The starting design is a 66-residue minibinder that lays two strands and a helix against 4a-hydroxytetrahydrobiopterin dehydratase from Leptospira. All structures and binding effects described here are inferred by computation, and none has been observed experimentally.

Target sequence: MNPDWKLEEVKPMKNPLLLTKEELNLFLASFPNWKLERRAQDGIEILTRSYQFTTFIQAFGYLSKIGLLSEKLDHHAEIYNLYGLVKLTVFTHTTKNLTHLDRLFAYQAELLL

Starting binder: RRYKLYIKTEFEDLFIEIELEFYNEDDKKELNNFVKVKSKNPEKAKKLYKEIIEIVKETRKEFKSQ

The predicted pose of the binder on its target:
Amino acid sequence: MNPDWKLEEVKPMKNPLLLTKEELNLFLASFPNWKLERRAQDGIEILTRSYQFTTFIQAFGYLSKIGLLSEKLDHHAEIYNLYGLVKLTVFTHTTKNLTHLDRLFAYQAELLL
Amino acid sequence: RRYKLYIKTEFEDLFIEIELEFYNEDDKKELNNFVKVKSKNPEKAKKLYKEIIEIVKETRKEFKSQ
Repeated sequence: MNPDWKLEEVKPMKNPLLLTKEELNLFLASFPNWKLERRAQDGIEILTRSYQFTTFIQAFGYLSKIGLLSEKLDHHAEIYNLYGLVKLTVFTHTTKNLTHLDRLFAYQAELLL
Repeated sequence: RRYKLYIKTEFEDLFIEIELEFYNEDDKKELNNFVKVKSKNPEKAKKLYKEIIEIVKETRKEFKSQ
């Protein structure tokens, strides 16, 4: 895990830089439950994370924290929720490839679990 | 600033519908906000409703401090 991630400020990035392959691979090795995909519909590079909570209230509590994170970063994931199941999809539409803002979001979202 | 949350989900005999808006301005009222929980077991629904409301209260407090 990159130790600098714990020290990162949780704030918007106006023009977030693209992740290098090395940086992306380091994140995925550190947080192996996140998956890298290239979405077939539009070619956008995405990070996804699914988590099965035991109860709805646990899932709702998590989604409430994700909402706060999204507003703090001015960056919003696609969210799928079915009772205790939550799936997050994080990406930067304008760059089409993943950015440091996507990694920051995903890192913080993992810590909120 | 405002944050909107809408959830509609079902599982077994539970039906849950939540529509909430959060504002970080002190003089705004949260409009069109509701929490609906239904179950064949009324005590199960009541307990879940109370737990949801407590999270909503905490989320509103935190959002206003952002």

The binder's first strand (L5, I7), second strand (I16, I18) and helix (I52, I55, V56) gather around a hydrophobic helical patch formed by the target's F56, I57 and F60. On one side, binder T9 and F11 meet Y83 in a target loop. On the other, the end of the binder's helix and its tail reach the target's L68, E71 and K72.

## Mutant 1: I52->R

I52->R on the target: probable severe impairment. In the binder's helix, I52 rests against the target's F56, I57 and F60, whereas the arginine version cannot be placed on the target with any confidence. A long, charged side chain is presumably hard to bury among these nonpolar groups. The mutation is dropped.

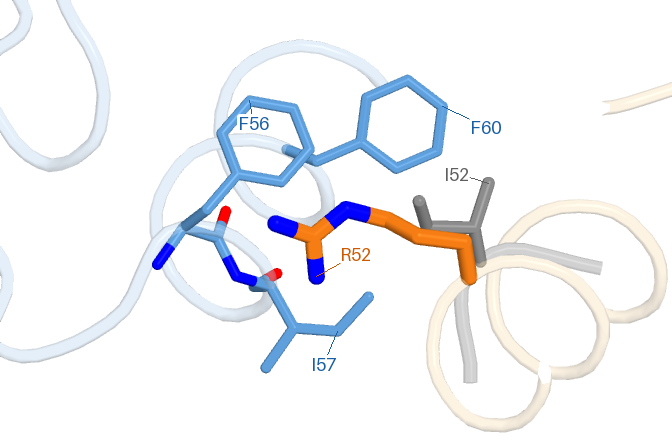
I52->R near target F56, I57 and F60, with the mutant laid onto the earlier pose, the old side chain gray, the new one orange and target residues blue. Each close-up shows one of several predicted models, with close polar atoms joined by dashes; the description keeps to bonds found in a majority of the models.

## Mutant 2: V56->A

The model says V56->A weakens the interface. Valine, a turn further along the binder's helix, touches target F60, but alanine keeps no steady contact. A lone methyl group is probably too short to reach the ring, and V56 stays.

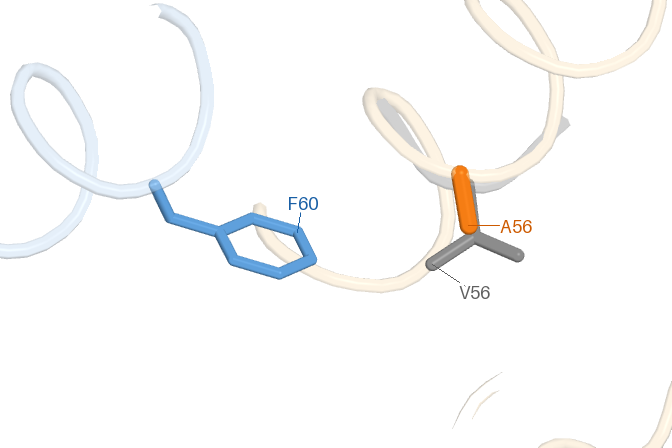
V56->A beside target F60.

## Mutant 3: E51->Q

Under E51->Q, predicted binding is essentially unaffected. Both side chains lean from the binder's helix onto target I57. They are similar in size and shape, so the contact seems to need no negative charge. The mutation is not adopted.

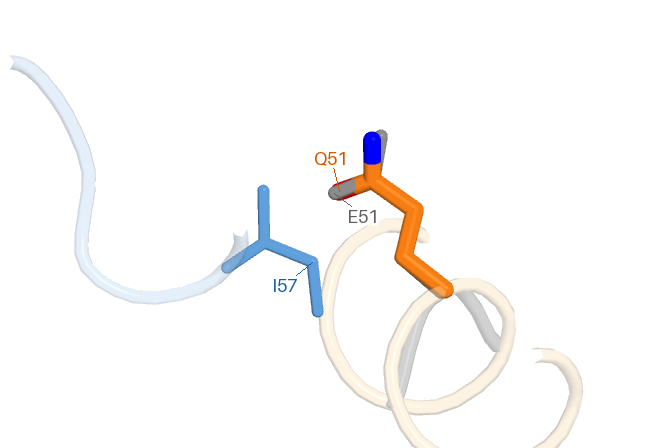
E51->Q beside target I57.

## Mutant 4: I55->E

Introducing I55->E into the binder lowers its predicted affinity. Glutamate reaches the same target residues as isoleucine, I57, F60 and G61, while further along the helix binder E62 loses target L68. The likely cost is putting a carboxylate, which prefers water, against a nonpolar surface. I55 stays.

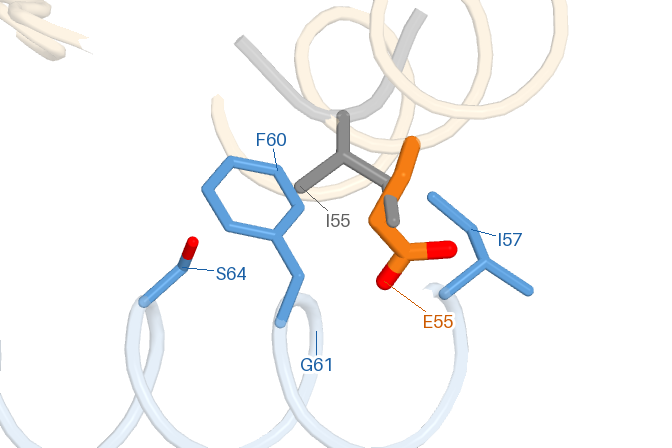
I55->E among target I57, F60, G61 and S64.

## Mutant 5: V56->I

Relative to the best design so far, V56->I makes the predicted interaction much stronger. Isoleucine touches target F60, as valine does. Elsewhere, binder Y3 leaves target E71, meets L68 and hydrogen-bonds to the backbone of S64.

An extra carbon may fit the ring more snugly in this setting, though the local contacts alone do not explain so large a gain. This mutant becomes the best design so far.

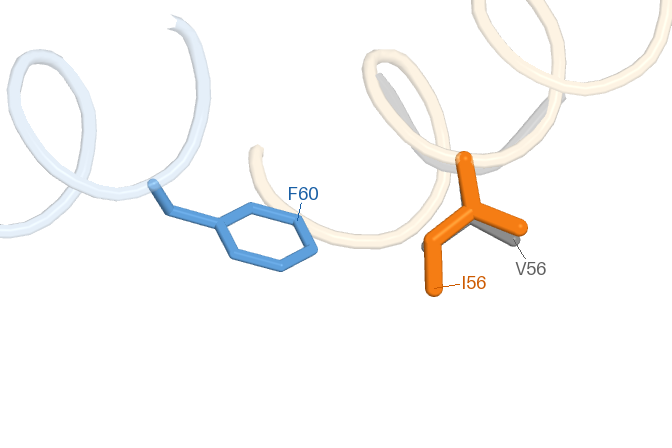
V56->I beside target F60.

## Mutant 6: F11->Y, E30->T and Q66->M

Assuming the binder acquires F11->Y, E30->T and Q66->M, the complex is expected to be more stable. On the first strand, Y11 keeps phenylalanine's contact with target Y83. Position 30, on the third strand, has no steady target contact in either form. At the tail, glutamine touches target K72 and hydrogen-bonds to the backbone of L68; methionine gives up that bond and lies across L68, E71 and K72.

The strands also adjust: binder L5 gains target L63, binder L20 gains F60, and binder Y3 trades S64, G67 and L68 for H76. No single mutation can be credited, and all three are carried forward.

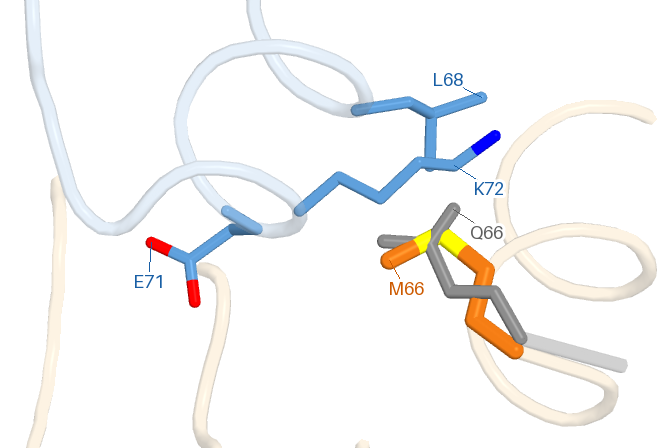
Q66->M beside target L68, E71 and K72.

## Mutant 7: N24->K, E62->N and M66->Q

N24->K, E62->N and M66->Q on the target: probable wash. On the binder's second strand, N24 only grazes target E71, whereas lysine forms a salt bridge with it and hydrogen-bonds to its backbone. The shorter N62 in the helix nearly loses target L68, and Q66 replaces methionine's broad contact with a hydrogen bond to the L68 backbone. Gains and losses may cancel, or each may be small. None is kept.

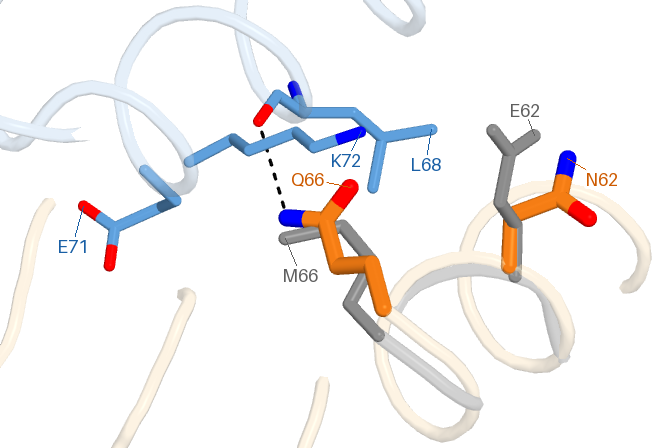
M66->Q and E62->N near target L68, E71 and K72.

## Mutant 8: Y11->W, L20->V and I55->T

The model says Y11->W, L20->V and I55->T together greatly weaken the interface. W11 still meets target Y83, but V20, on the second strand, no longer reaches F60. In the helix, T55 keeps F60 while losing I57 and G61. Binder L5 and I7 also lose target L63, with L5 moving to F60.

Thinner hydrophobic cover over the central patch is a plausible cause, although the blame cannot be divided. All three are dropped.

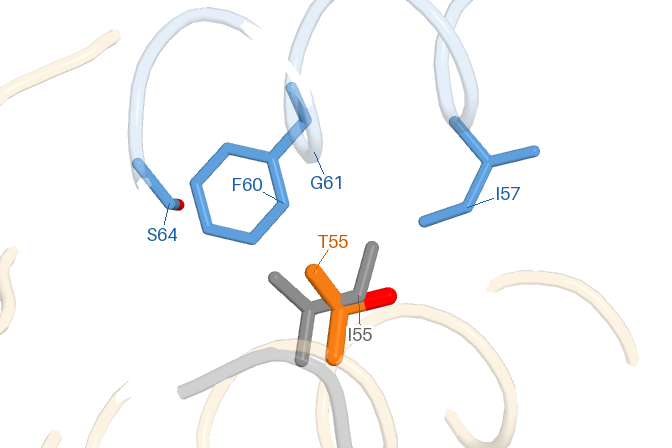
I55->T among target I57, F60, G61 and S64.

## Mutant 9: L5->R

Under L5->R, predicted binding is about the same. Leucine on the binder's first strand touches target L63 and I79. Arginine keeps I79 and hydrogen-bonds to the backbone of L63, while binder I7 loses its own L63 contact. Unlike position 52, this site accepts arginine, perhaps because its carbon chain can stand in for leucine while its tip finds a polar partner. L5 stays.

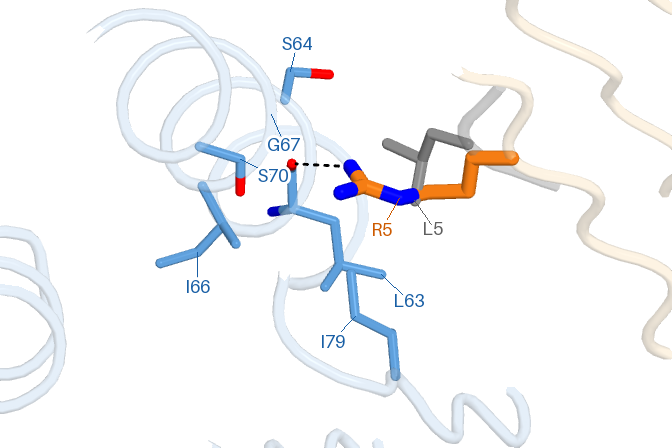
L5->R near target L63, S64, I66, G67, S70 and I79.

## Mutant 10: I56->V, K57->E and M66->Q

Introducing I56->V, K57->E and M66->Q into the binder leaves its predicted affinity about level. Valine still touches target F60, and the neighbouring helix position 57 has no steady target contact with either charge. Q66 again exchanges methionine's contacts for a hydrogen bond to the backbone of target L68. Having now been given up twice without a net penalty, methionine looks dispensable. The best design so far is unchanged.

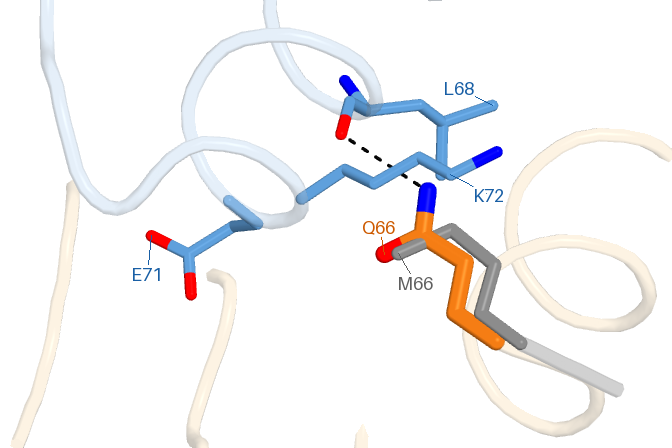
M66->Q beside target L68, E71 and K72.

## Mutant 11: E10->K, L20->V and F22->V

Relative to the best design so far, E10->K, L20->V and F22->V make the predicted interaction much weaker. Position 10 on the first strand stays clear of the target. On the second strand, L20 touches target F60 and F22 covers G67, L68 and E71, and neither valine holds any of these contacts.

The short side chains probably leave a gap along the target's helix. L20->V appears in mutant 8 too, which makes it a suspect, but it is never tested alone. The set is dropped.

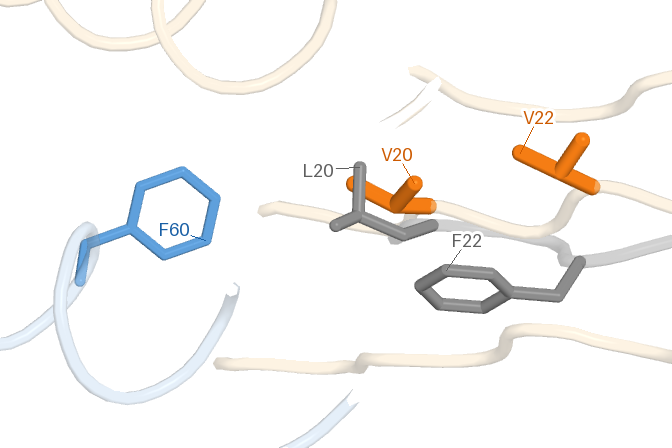
F22->V and L20->V with target F60, the old binder laid onto the new pose.

## Mutant 12: F63->Y

Assuming the binder acquires F63->Y, the complex is expected to be about as stable as before. Either ring, near the end of the binder's helix, lies against target L68 and E71, and tyrosine adds a hydrogen bond to E71. That bond may simply replace one to water, bringing little net gain. F63 stays.

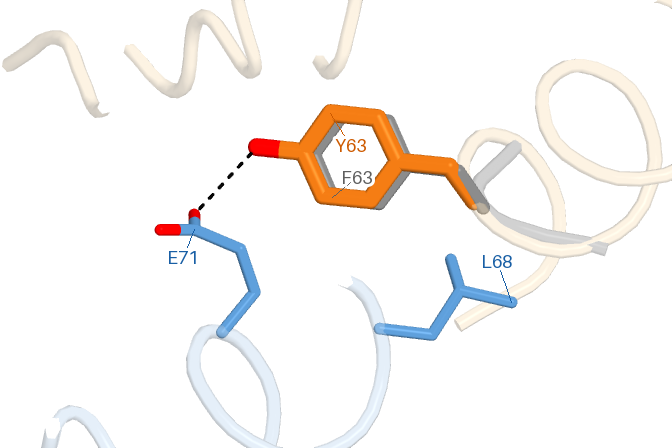
F63->Y beside target L68 and E71.

## Mutant 13: R1->Y, Y11->P and I18->V

R1->Y, Y11->P and I18->V on the target: probable impairment. At the start of the binder's first strand, arginine's salt bridge with target D74 gives way to a tyrosine contact with H76. P11 still touches target Y83, though proline has no aromatic ring and restricts the backbone. On the second strand, V18 keeps target F60 but loses F56. Any of these could contribute, and none is kept.

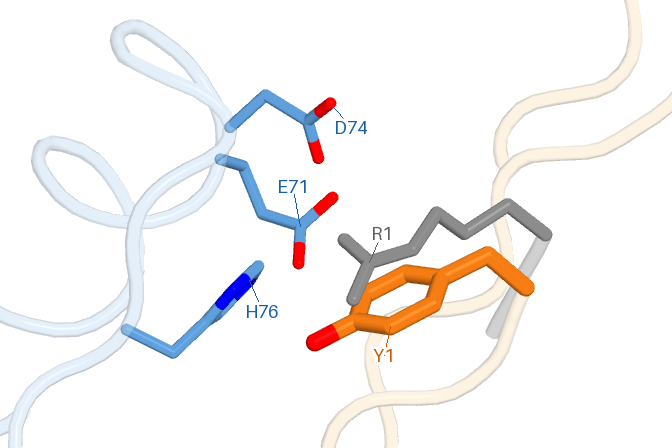
R1->Y near target E71, D74 and H76.

## Mutant 14: I56->V

The model says I56->V leaves the interface intact. Both side chains touch target F60. This reverses the mutation that gave a large predicted gain in mutant 5, and the contacts do not explain the mismatch. The mutations from mutant 6 may have made the extra carbon less important, or the earlier gain may have been overestimated. I56 is retained.

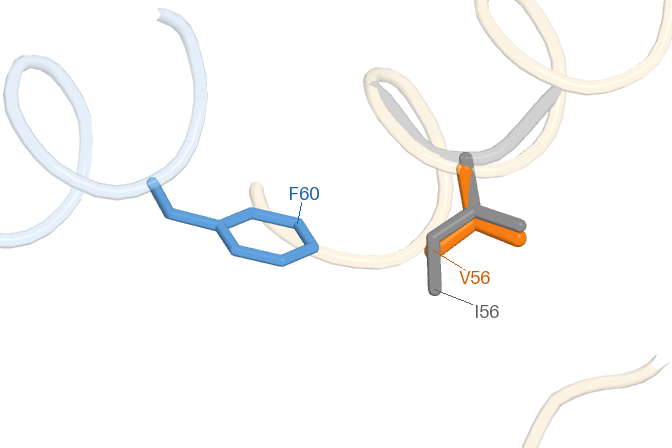
I56->V beside target F60.

## Mutant 15: R1->G

Under R1->G, predicted binding hardly changes. Glycine gives up the salt bridge with target D74 and makes no steady contact in its place. An ion pair at a chain end, probably well exposed to water, may be worth little. This suggests that losing it is not what sets mutant 13 back. R1 stays.

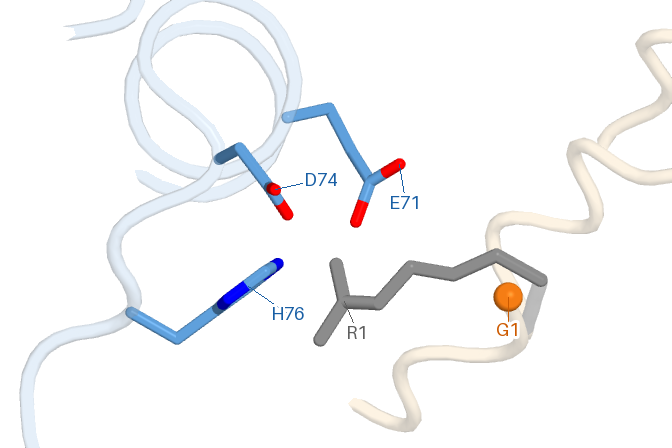
R1->G near target E71, D74 and H76.

## Mutant 16: F63->W

Introducing F63->W into the binder roughly preserves its predicted affinity. Tryptophan meets target L68 and E71 just as phenylalanine does, while binder Y3 gains E71 and binder M66 loses it. The site seems to have room for a larger ring without rewarding it, so the mutation is not adopted.

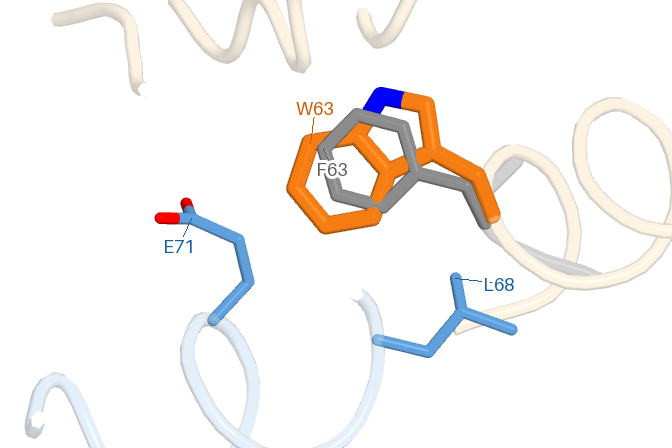
F63->W beside target L68 and E71.

## Mutant 17: Y3->K

Relative to the best design so far, Y3->K makes the predicted interaction neither stronger nor weaker. Lysine on the first strand keeps tyrosine's contact with target H76, so a ring appears unnecessary here. Elsewhere, binder N24 gains a hydrogen bond to target E71 and binder E62 a salt bridge with K72, with no evident benefit. Y3 stays.

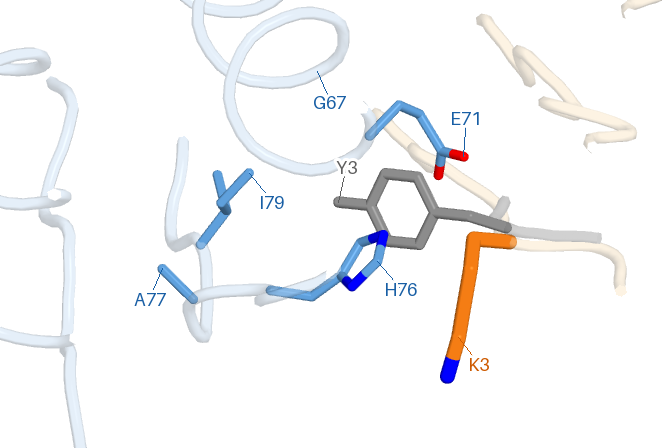
Y3->K near target G67, E71, H76, A77 and I79.

## What the target wants

The best design overall is mutant 6, carrying F11->Y, E30->T, V56->I and Q66->M. It is predicted to bind much better than the starting design, with a confidently modelled interface.

Final binder: RRYKLYIKTEYEDLFIEIELEFYNEDDKKTLNNFVKVKSKNPEKAKKLYKEIIEIIKETRKEFKSM

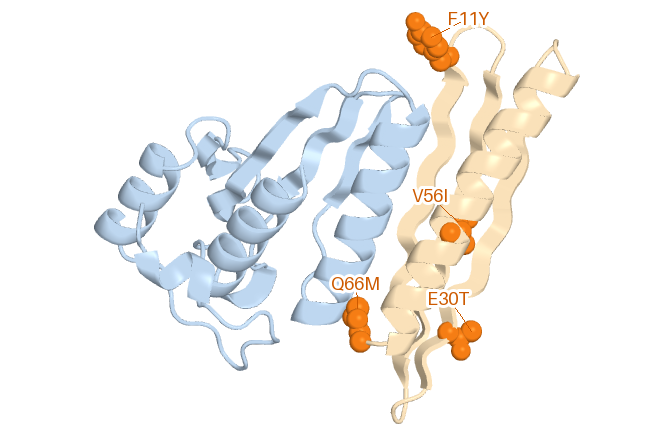
The final complex, with the target pale blue, the binder pale orange and side chains that differ from the start as orange spheres.

The predictions favor full hydrophobic cover over the target's F56, I57 and F60. Single mutations give the clearest evidence: binder positions 52 and 55 prefer isoleucine to the charged residues tried, and position 56 does better with valine or isoleucine than with alanine. Combined mutations suggest also keeping I18, L20 and the ring of F22, which extends the cover to target G67, L68 and E71. Binder I7 and I16 complete the patch, and T9 hydrogen-bonds to the backbone of target Y83, but these three are untested.

The edges are more forgiving. Binder position 63 accepts phenylalanine, tyrosine or tryptophan, and positions 1, 3, 5, 51 and 66 tolerate the substitutes that mutants 3, 7, 9, 10, 15 and 17 bring. Extra polar bonds to target E71 and K72 come with no clear predicted gain. Above all, the predictions favor avoiding charges and shortened side chains where the binder meets target F60 and its neighbours.